Residue replacements in a minibinder against TusD

The target is the sulfurtransferase complex subunit TusD from Buchnera aphidicola: MIYTIIVMGSIYGTENAISAFLFSSFLLKIRKNNINNIFFYCDGVLNGNKMFYIAKDEHNLIDSWYYLSKEFSINLNICSSAAYRRGVIDDDMALDLGFLHGNLHSAFKLTGLGTLVKSIFSSDRVVQF

The starting binder is: GKTAVLRAFMDELREHLRAARASGKKTKKNKRLIKALEDAIKYLDLAVNKGLMGDPEVRDKAADNVDIVYRGLQ

All structures and binding effects here come from computation rather than measurement.

The first design, Arg59→His, is a better predicted binder than the starting sequence. Both side chains lie against the target's Phe121 from the binder's third helix, and the neighbouring Asp60 now forms a salt bridge with the target's Lys118. The compact, mostly neutral imidazole may suit an aromatic partner while removing positive charge near that lysine. This design becomes the template, the sequence on which further replacements are made.

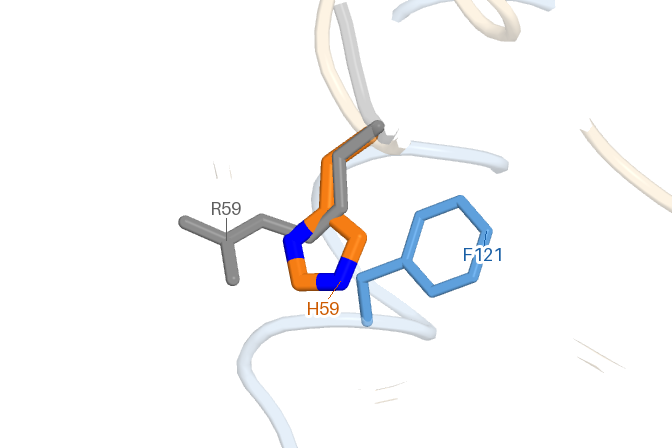
Arg59→His beside the target's Phe121, with the old side chain gray, the new one orange and target residues blue. In every panel, a dashed line is a polar contact in that particular model; some don't hold up in repeat predictions, and the text doesn't count them.

Lys2→Arg with Leu44→Val gives a far poorer predicted binder. In the template, Lys2 of the first helix hydrogen-bonds to the target backbone at Ile120, Phe121 and Ser123, while Leu44 of the second helix touches Phe121. The variant has no reliable binding mode. Arginine's broad guanidinium may not fit where lysine's ammonium does, or valine may be too short; the pair cannot be separated.

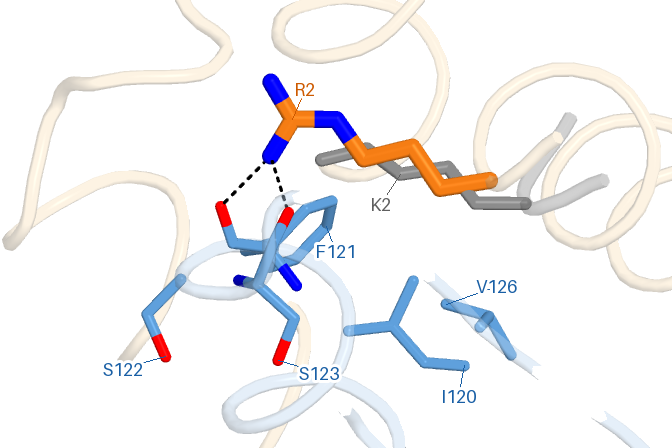
Lys2→Arg with the target's Ile120, Phe121, Ser122, Ser123 and Val126.

Leu44→Ile leaves predicted binding about the same. Isoleucine gives up leucine's steady contact with the target's Phe121, while the binder's Ala62 settles against that ring and Ala63 loses the target's Val117. The Leu44 contact therefore looks dispensable, perhaps because several other residues surround Phe121. The template keeps leucine.

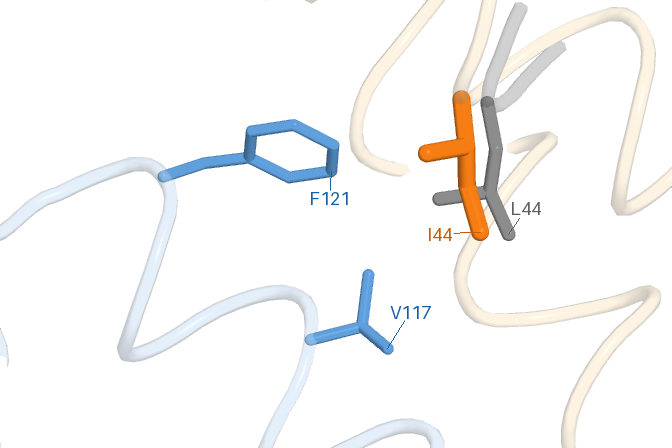
Leu44→Ile with the target's Val117 and Phe121.

With Glu12→Gln, predicted binding is again essentially unchanged. The glutamate, in the first helix, hydrogen-bonds to the target's Tyr41, whereas the glutamine only grazes it, and a few contacts shift elsewhere. That bond seems to add little, and the replacement is not kept.

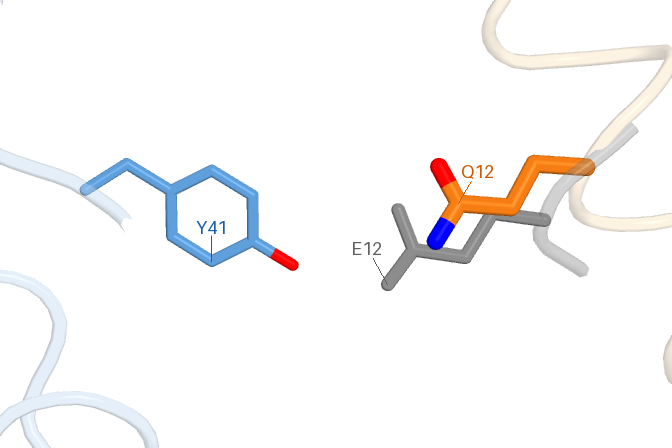
Glu12→Gln beside the target's Tyr41.

The design carrying Ala62→Trp and Ala63→Ser is a much poorer predicted binder, and cannot be placed on the target with confidence. Both alanines sit in the third helix: Ala62 just brushes the target's Val117 and Phe121, and Ala63 fits against Gly114, Val117 and Lys118. Where helices approach this closely, an indole may find no room, and a hydroxyl may be buried without a partner.

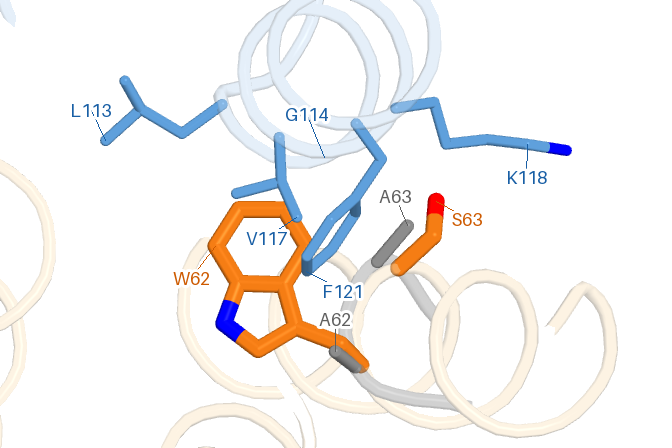
Ala62→Trp and Ala63→Ser laid onto the template's pose, with the target's Leu113, Gly114, Val117, Lys118 and Phe121.

Combining Leu37→Ala, Asp67→Asn and Gly72→Ala yields a better predicted binder. Only position 67, in the third helix, is in steady contact with the target. Asp67 hydrogen-bonds to the backbone of Gly114, and Asn67 reaches that of Leu113 as well; the binder's Lys2 also gains packing on Phe121. A neutral amide may be cheaper to bury, and alanine generally stabilizes a helix more than glycine, but no replacement can take sole credit. All three enter the template.

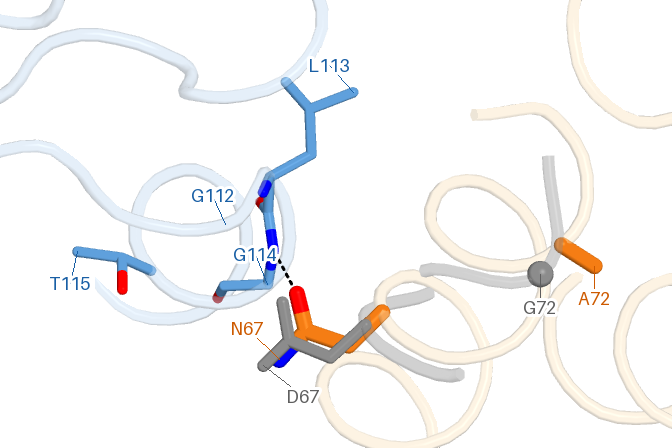
Asp67→Asn and Gly72→Ala, with the target's Gly112, Leu113, Gly114 and Thr115.

Gly1→Ser together with Phe9→Met also makes a better predicted binder. Neither residue at position 1 holds a contact with the target, and Met9, in the first helix, rests on the target's Leu113 and Val117 just as Phe9 does. The contacts thus do not explain the gain, although flexible methionine may mould to this aliphatic patch more easily than a rigid ring. Both replacements are carried forward.

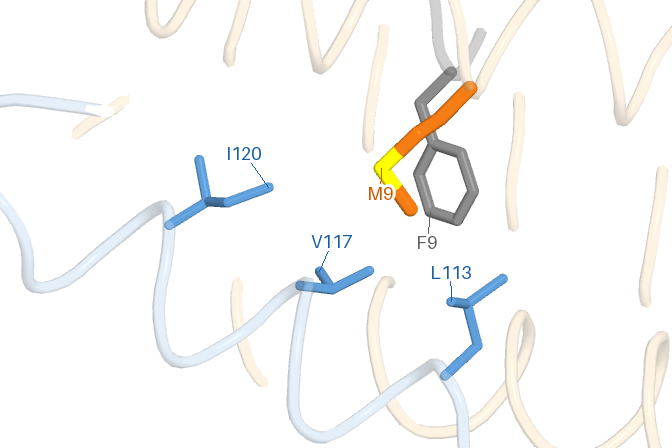
Phe9→Met with the target's Leu113, Val117 and Ile120.

Asp60→Gln and Arg71→Asp together produce a poorer predicted binder. The salt bridge from position 60 to the target's Lys118 becomes a neutral hydrogen bond with some packing, and the binder's terminal Gln74 loses contact with the target's Tyr84. Position 71 has no steady partner on the target in either form, though reversing its charge could disturb the end of the third helix. Either replacement might be responsible.

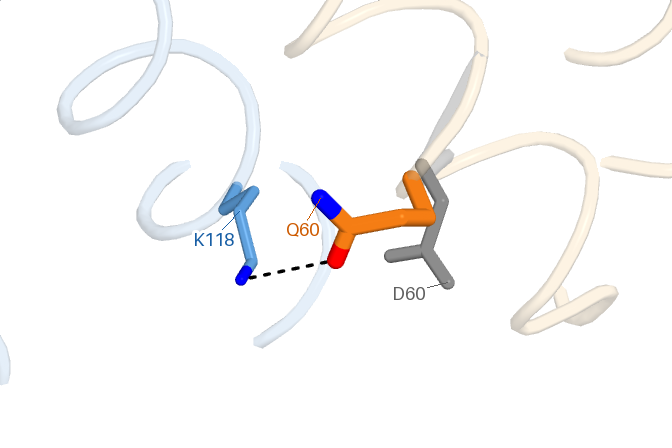
Asp60→Gln beside the target's Lys118.

When Asp60→Gln comes instead with Lys29→Arg and Leu52→Lys, the design is neither a better nor a poorer predicted binder. Positions 29 and 52 stay clear of the target, and Gln60 again trades the salt bridge for a hydrogen bond to Lys118. Unless its companions compensate, a neutral partner for that lysine is enough, which casts suspicion on Arg71→Asp in the previous design. The template stands.

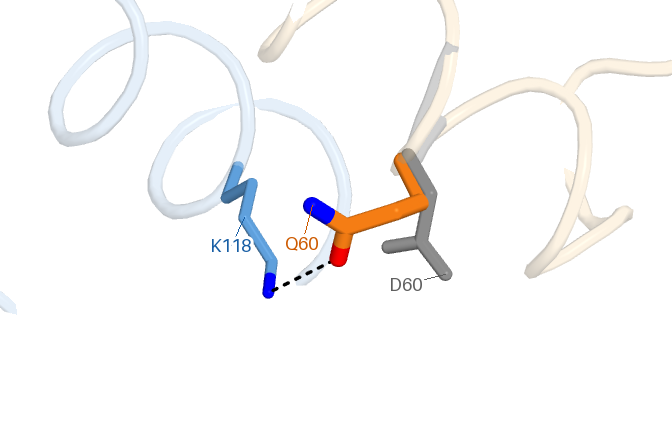
Asp60→Gln and the target's Lys118.

Val66→Ile, Asn67→Trp and Tyr70→Phe make a far poorer predicted binder, with no dependable docked structure. In the template, this face of the third helix covers the target's Leu113: Val66 touches it and Val117, Tyr70 leans on it, and Asn67 bonds to the backbone there. Tryptophan is the most drastic change, putting a bulky ring in place of a small amide, but the two subtler replacements may contribute.

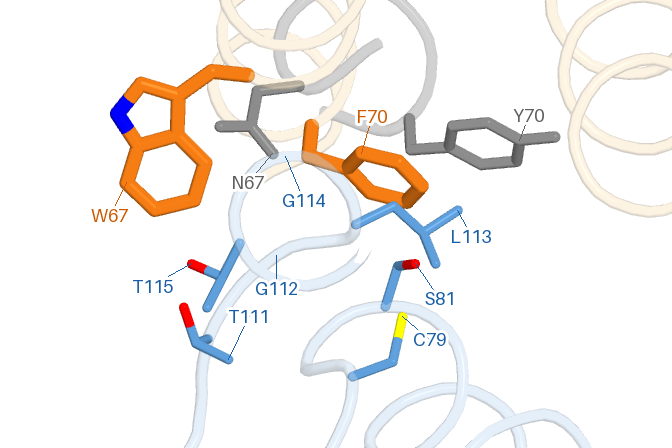
Tyr70→Phe and Asn67→Trp, with the target's Cys79, Ser81 and Thr111 through Thr115.

A much poorer predicted binder also results from Lys2→Met, Ala63→Phe and Asn67→His. The binding mode becomes uncertain, so only the old contacts can guide us. Methionine cannot make lysine's hydrogen bonds to the target backbone, phenylalanine probably crowds the target's Gly114 and Val117, and histidine may not reproduce asparagine's bonding geometry. Any of these could suffice.

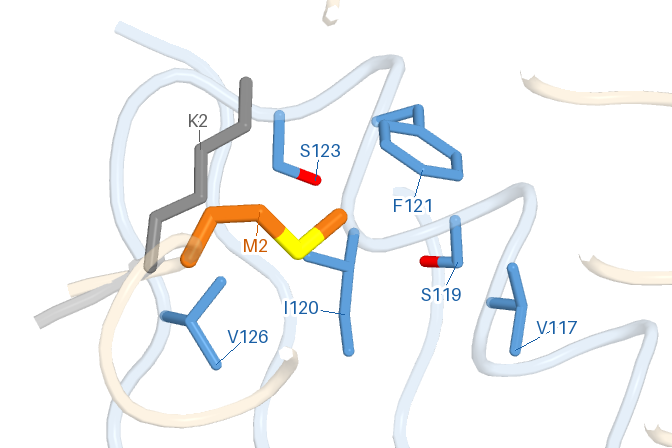
Lys2→Met laid onto the template's pose, with the target's Val117, Ser119, Ile120, Phe121, Ser123 and Val126.

The design with Lys2→Arg, Ala62→Lys and Tyr70→Glu is a far poorer predicted binder, likewise lacking a convincing placement. It puts charges where Ala62 borders the target's Val117 and Phe121 and where Tyr70 covers Leu113, all hydrophobic surfaces. Arginine at position 2 again accompanies a large loss, but in this company its own effect remains unknown.

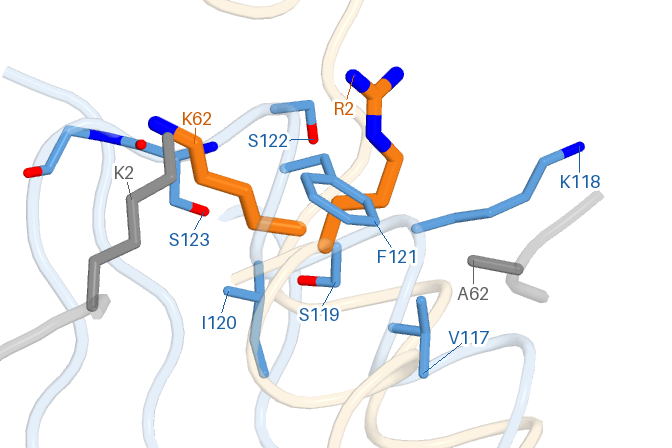
Lys2→Arg and Ala62→Lys laid onto the template's pose, with the target's Val117 through Asp124.

Glu12→Gln, now on the current template, makes no appreciable difference to predicted binding. This time the glutamine keeps the hydrogen bond to the target's Tyr41, as either an amide or a carboxylate can with a phenolic hydroxyl. The negative charge appears unnecessary, though the template retains it.

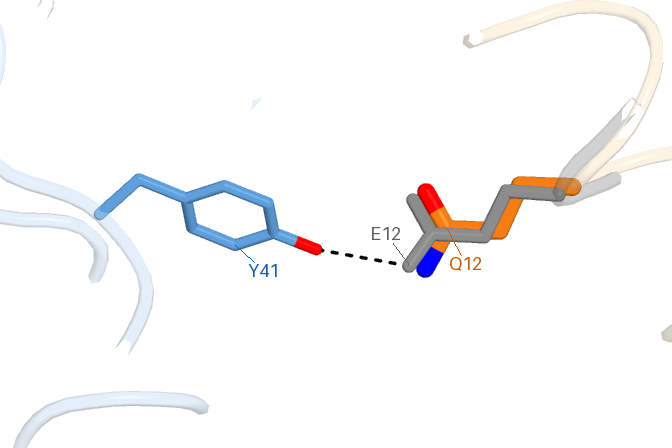
Glu12→Gln with the target's Tyr41.

Ala62→Trp on its own gives a far poorer predicted binder, with no trustworthy pose. This replacement is therefore enough to account for the earlier loss alongside Ala63→Ser, leaving the serine's effect open. Alanine makes only glancing contact with the target's Val117 and Phe121, yet light contact evidently need not mean spare room: the indole probably wedges the helices apart.

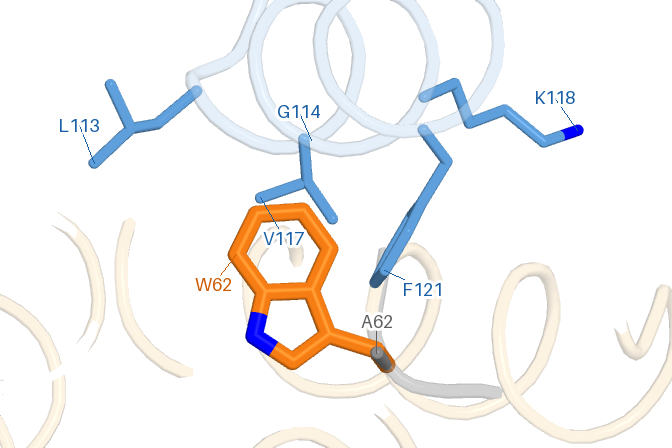
Ala62→Trp laid onto the template's pose, with the target's Leu113, Gly114, Val117, Lys118 and Phe121.

With Leu6→Ala, Glu12→Arg and Lys26→Asp, the design is a much poorer predicted binder. Leu6, in the first helix, packs against the target's Ile120 and Phe121, whereas alanine scarcely reaches Ile120. Nearby, the binder's Lys2 loses its hydrogen bond to the Phe121 backbone, and Val5 shifts from the target's Val126 to Ile6. Arg12 still bonds to Tyr41, and loop position 26 stays off the target, so lost hydrophobic packing is the likeliest cause, though it is not isolated.

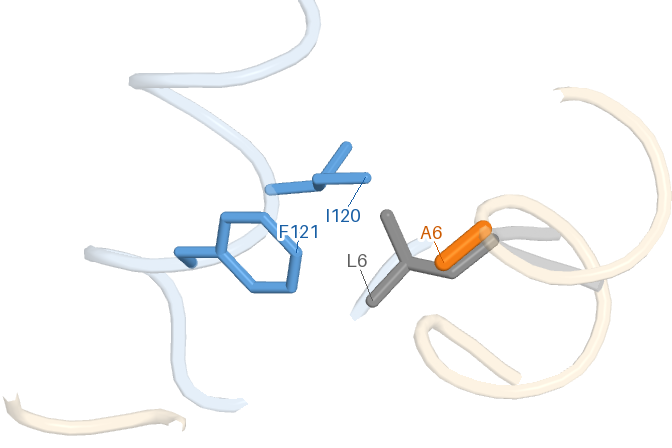
Leu6→Ala with the target's Ile120 and Phe121.

Glu38→Gln leaves predicted binding about where it was. Neither side chain at this second-helix position has a lasting contact with the target, so removing the charge has little to act on. The template is unchanged.

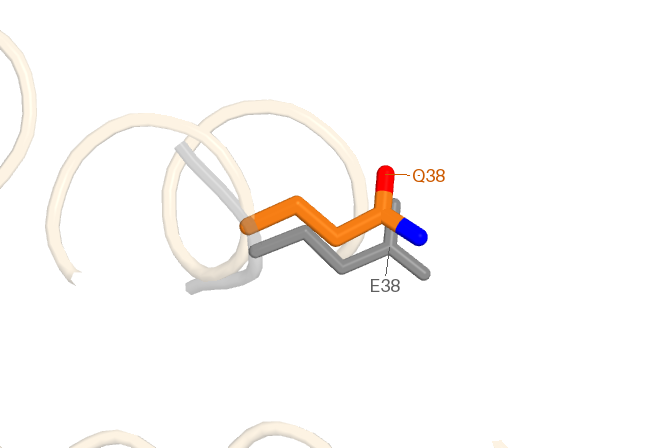
Glu38→Gln, with no target residue close enough to be drawn.

Pairing Glu12→Ala with Asn67→Glu gives a poorer predicted binder. Ala12 loses the bond to the target's Tyr41. Glu67 keeps the backbone bonds to Leu113 and Gly114 and also touches Gly112, but the binder's Asp60 and Gln74 lose their contacts with Lys118 and Tyr84. The longer side chain may nudge the third helix out of position, although the alanine could share the blame.

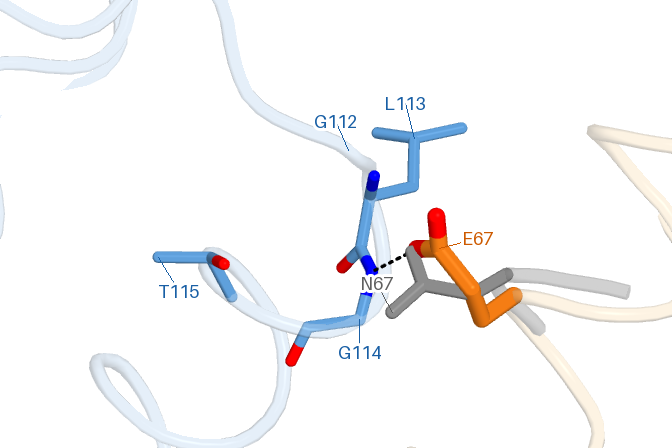
Asn67→Glu with the target's Gly112, Leu113, Gly114 and Thr115.

Val5→Leu with Asn67→Lys is a far poorer predicted binder. Leu5 keeps valine's contact with the target's Val126 and adds Ile6, but the binder's Lys2 loses Val126 and its bond to the Phe121 backbone. Lys67 merely skims Gly114, without asparagine's hydrogen bonds, and the binder's Leu73 loses its backbone bond to the target's Arg85. Lysine cannot accept hydrogen bonds from backbone NH groups, and leucine may displace Lys2, so both are plausible causes.

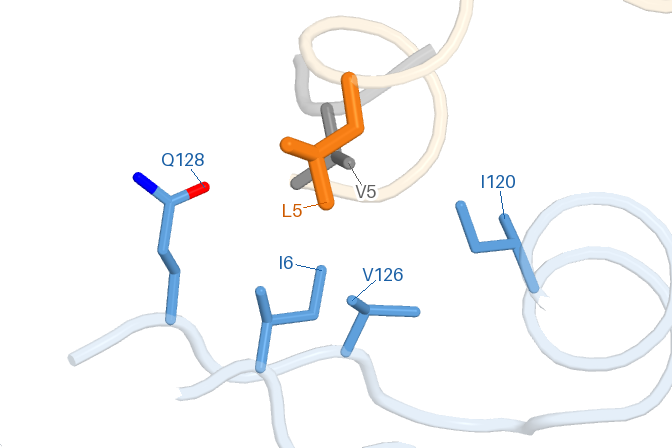
Val5→Leu with the target's Ile6, Ile120, Val126 and Gln128.

The best design overall is the template completed by Gly1→Ser and Phe9→Met, which also carries Leu37→Ala, Arg59→His, Asp67→Asn and Gly72→Ala. It is a far better predicted binder than the start, with a confidently modelled interface.

Its sequence is: SKTAVLRAMMDELREHLRAARASGKKTKKNKRLIKAAEDAIKYLDLAVNKGLMGDPEVHDKAADNVNIVYRALQ

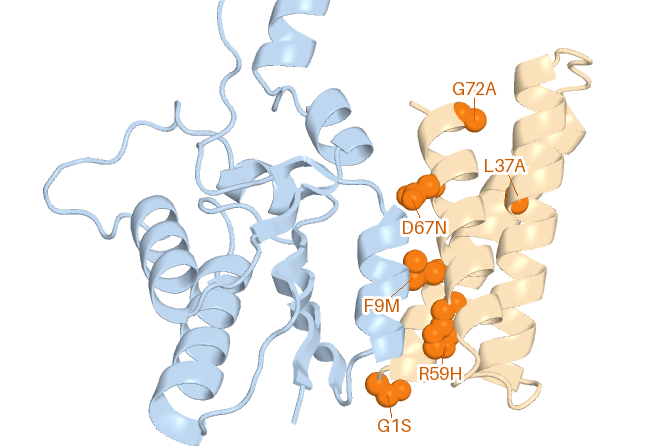
The final complex, with the target pale blue, the binder pale orange and side chains that differ from the start as orange spheres.

The predictions favor a binder that wraps the target's helix from Leu113 to Phe121 in hydrophobic side chains and hydrogen-bonds to the backbone at both ends. At one end they favor Lys2, although it was never replaced alone. At the other they favor a short hydrogen-bond acceptor at position 67, with asparagine in the best design; every design with a larger residue there fares worse, always alongside other replacements.

Between these anchors, the favored arrangement has leucine at position 6 against the target's Ile120 and Phe121, and Met9, Val66 and Tyr70 over the patch formed by Leu113 and Val117. Histidine is preferred to arginine at position 59 beside Phe121. Positions 62 and 63 appear best kept as alanine, with the clearest evidence against tryptophan at 62. There is more latitude at the edges, where glutamine can serve at positions 12 and 60 and isoleucine at 44. What the predictions discourage is bulk where the helices meet closely, charge against the hydrophobic patch, and shortening Leu6.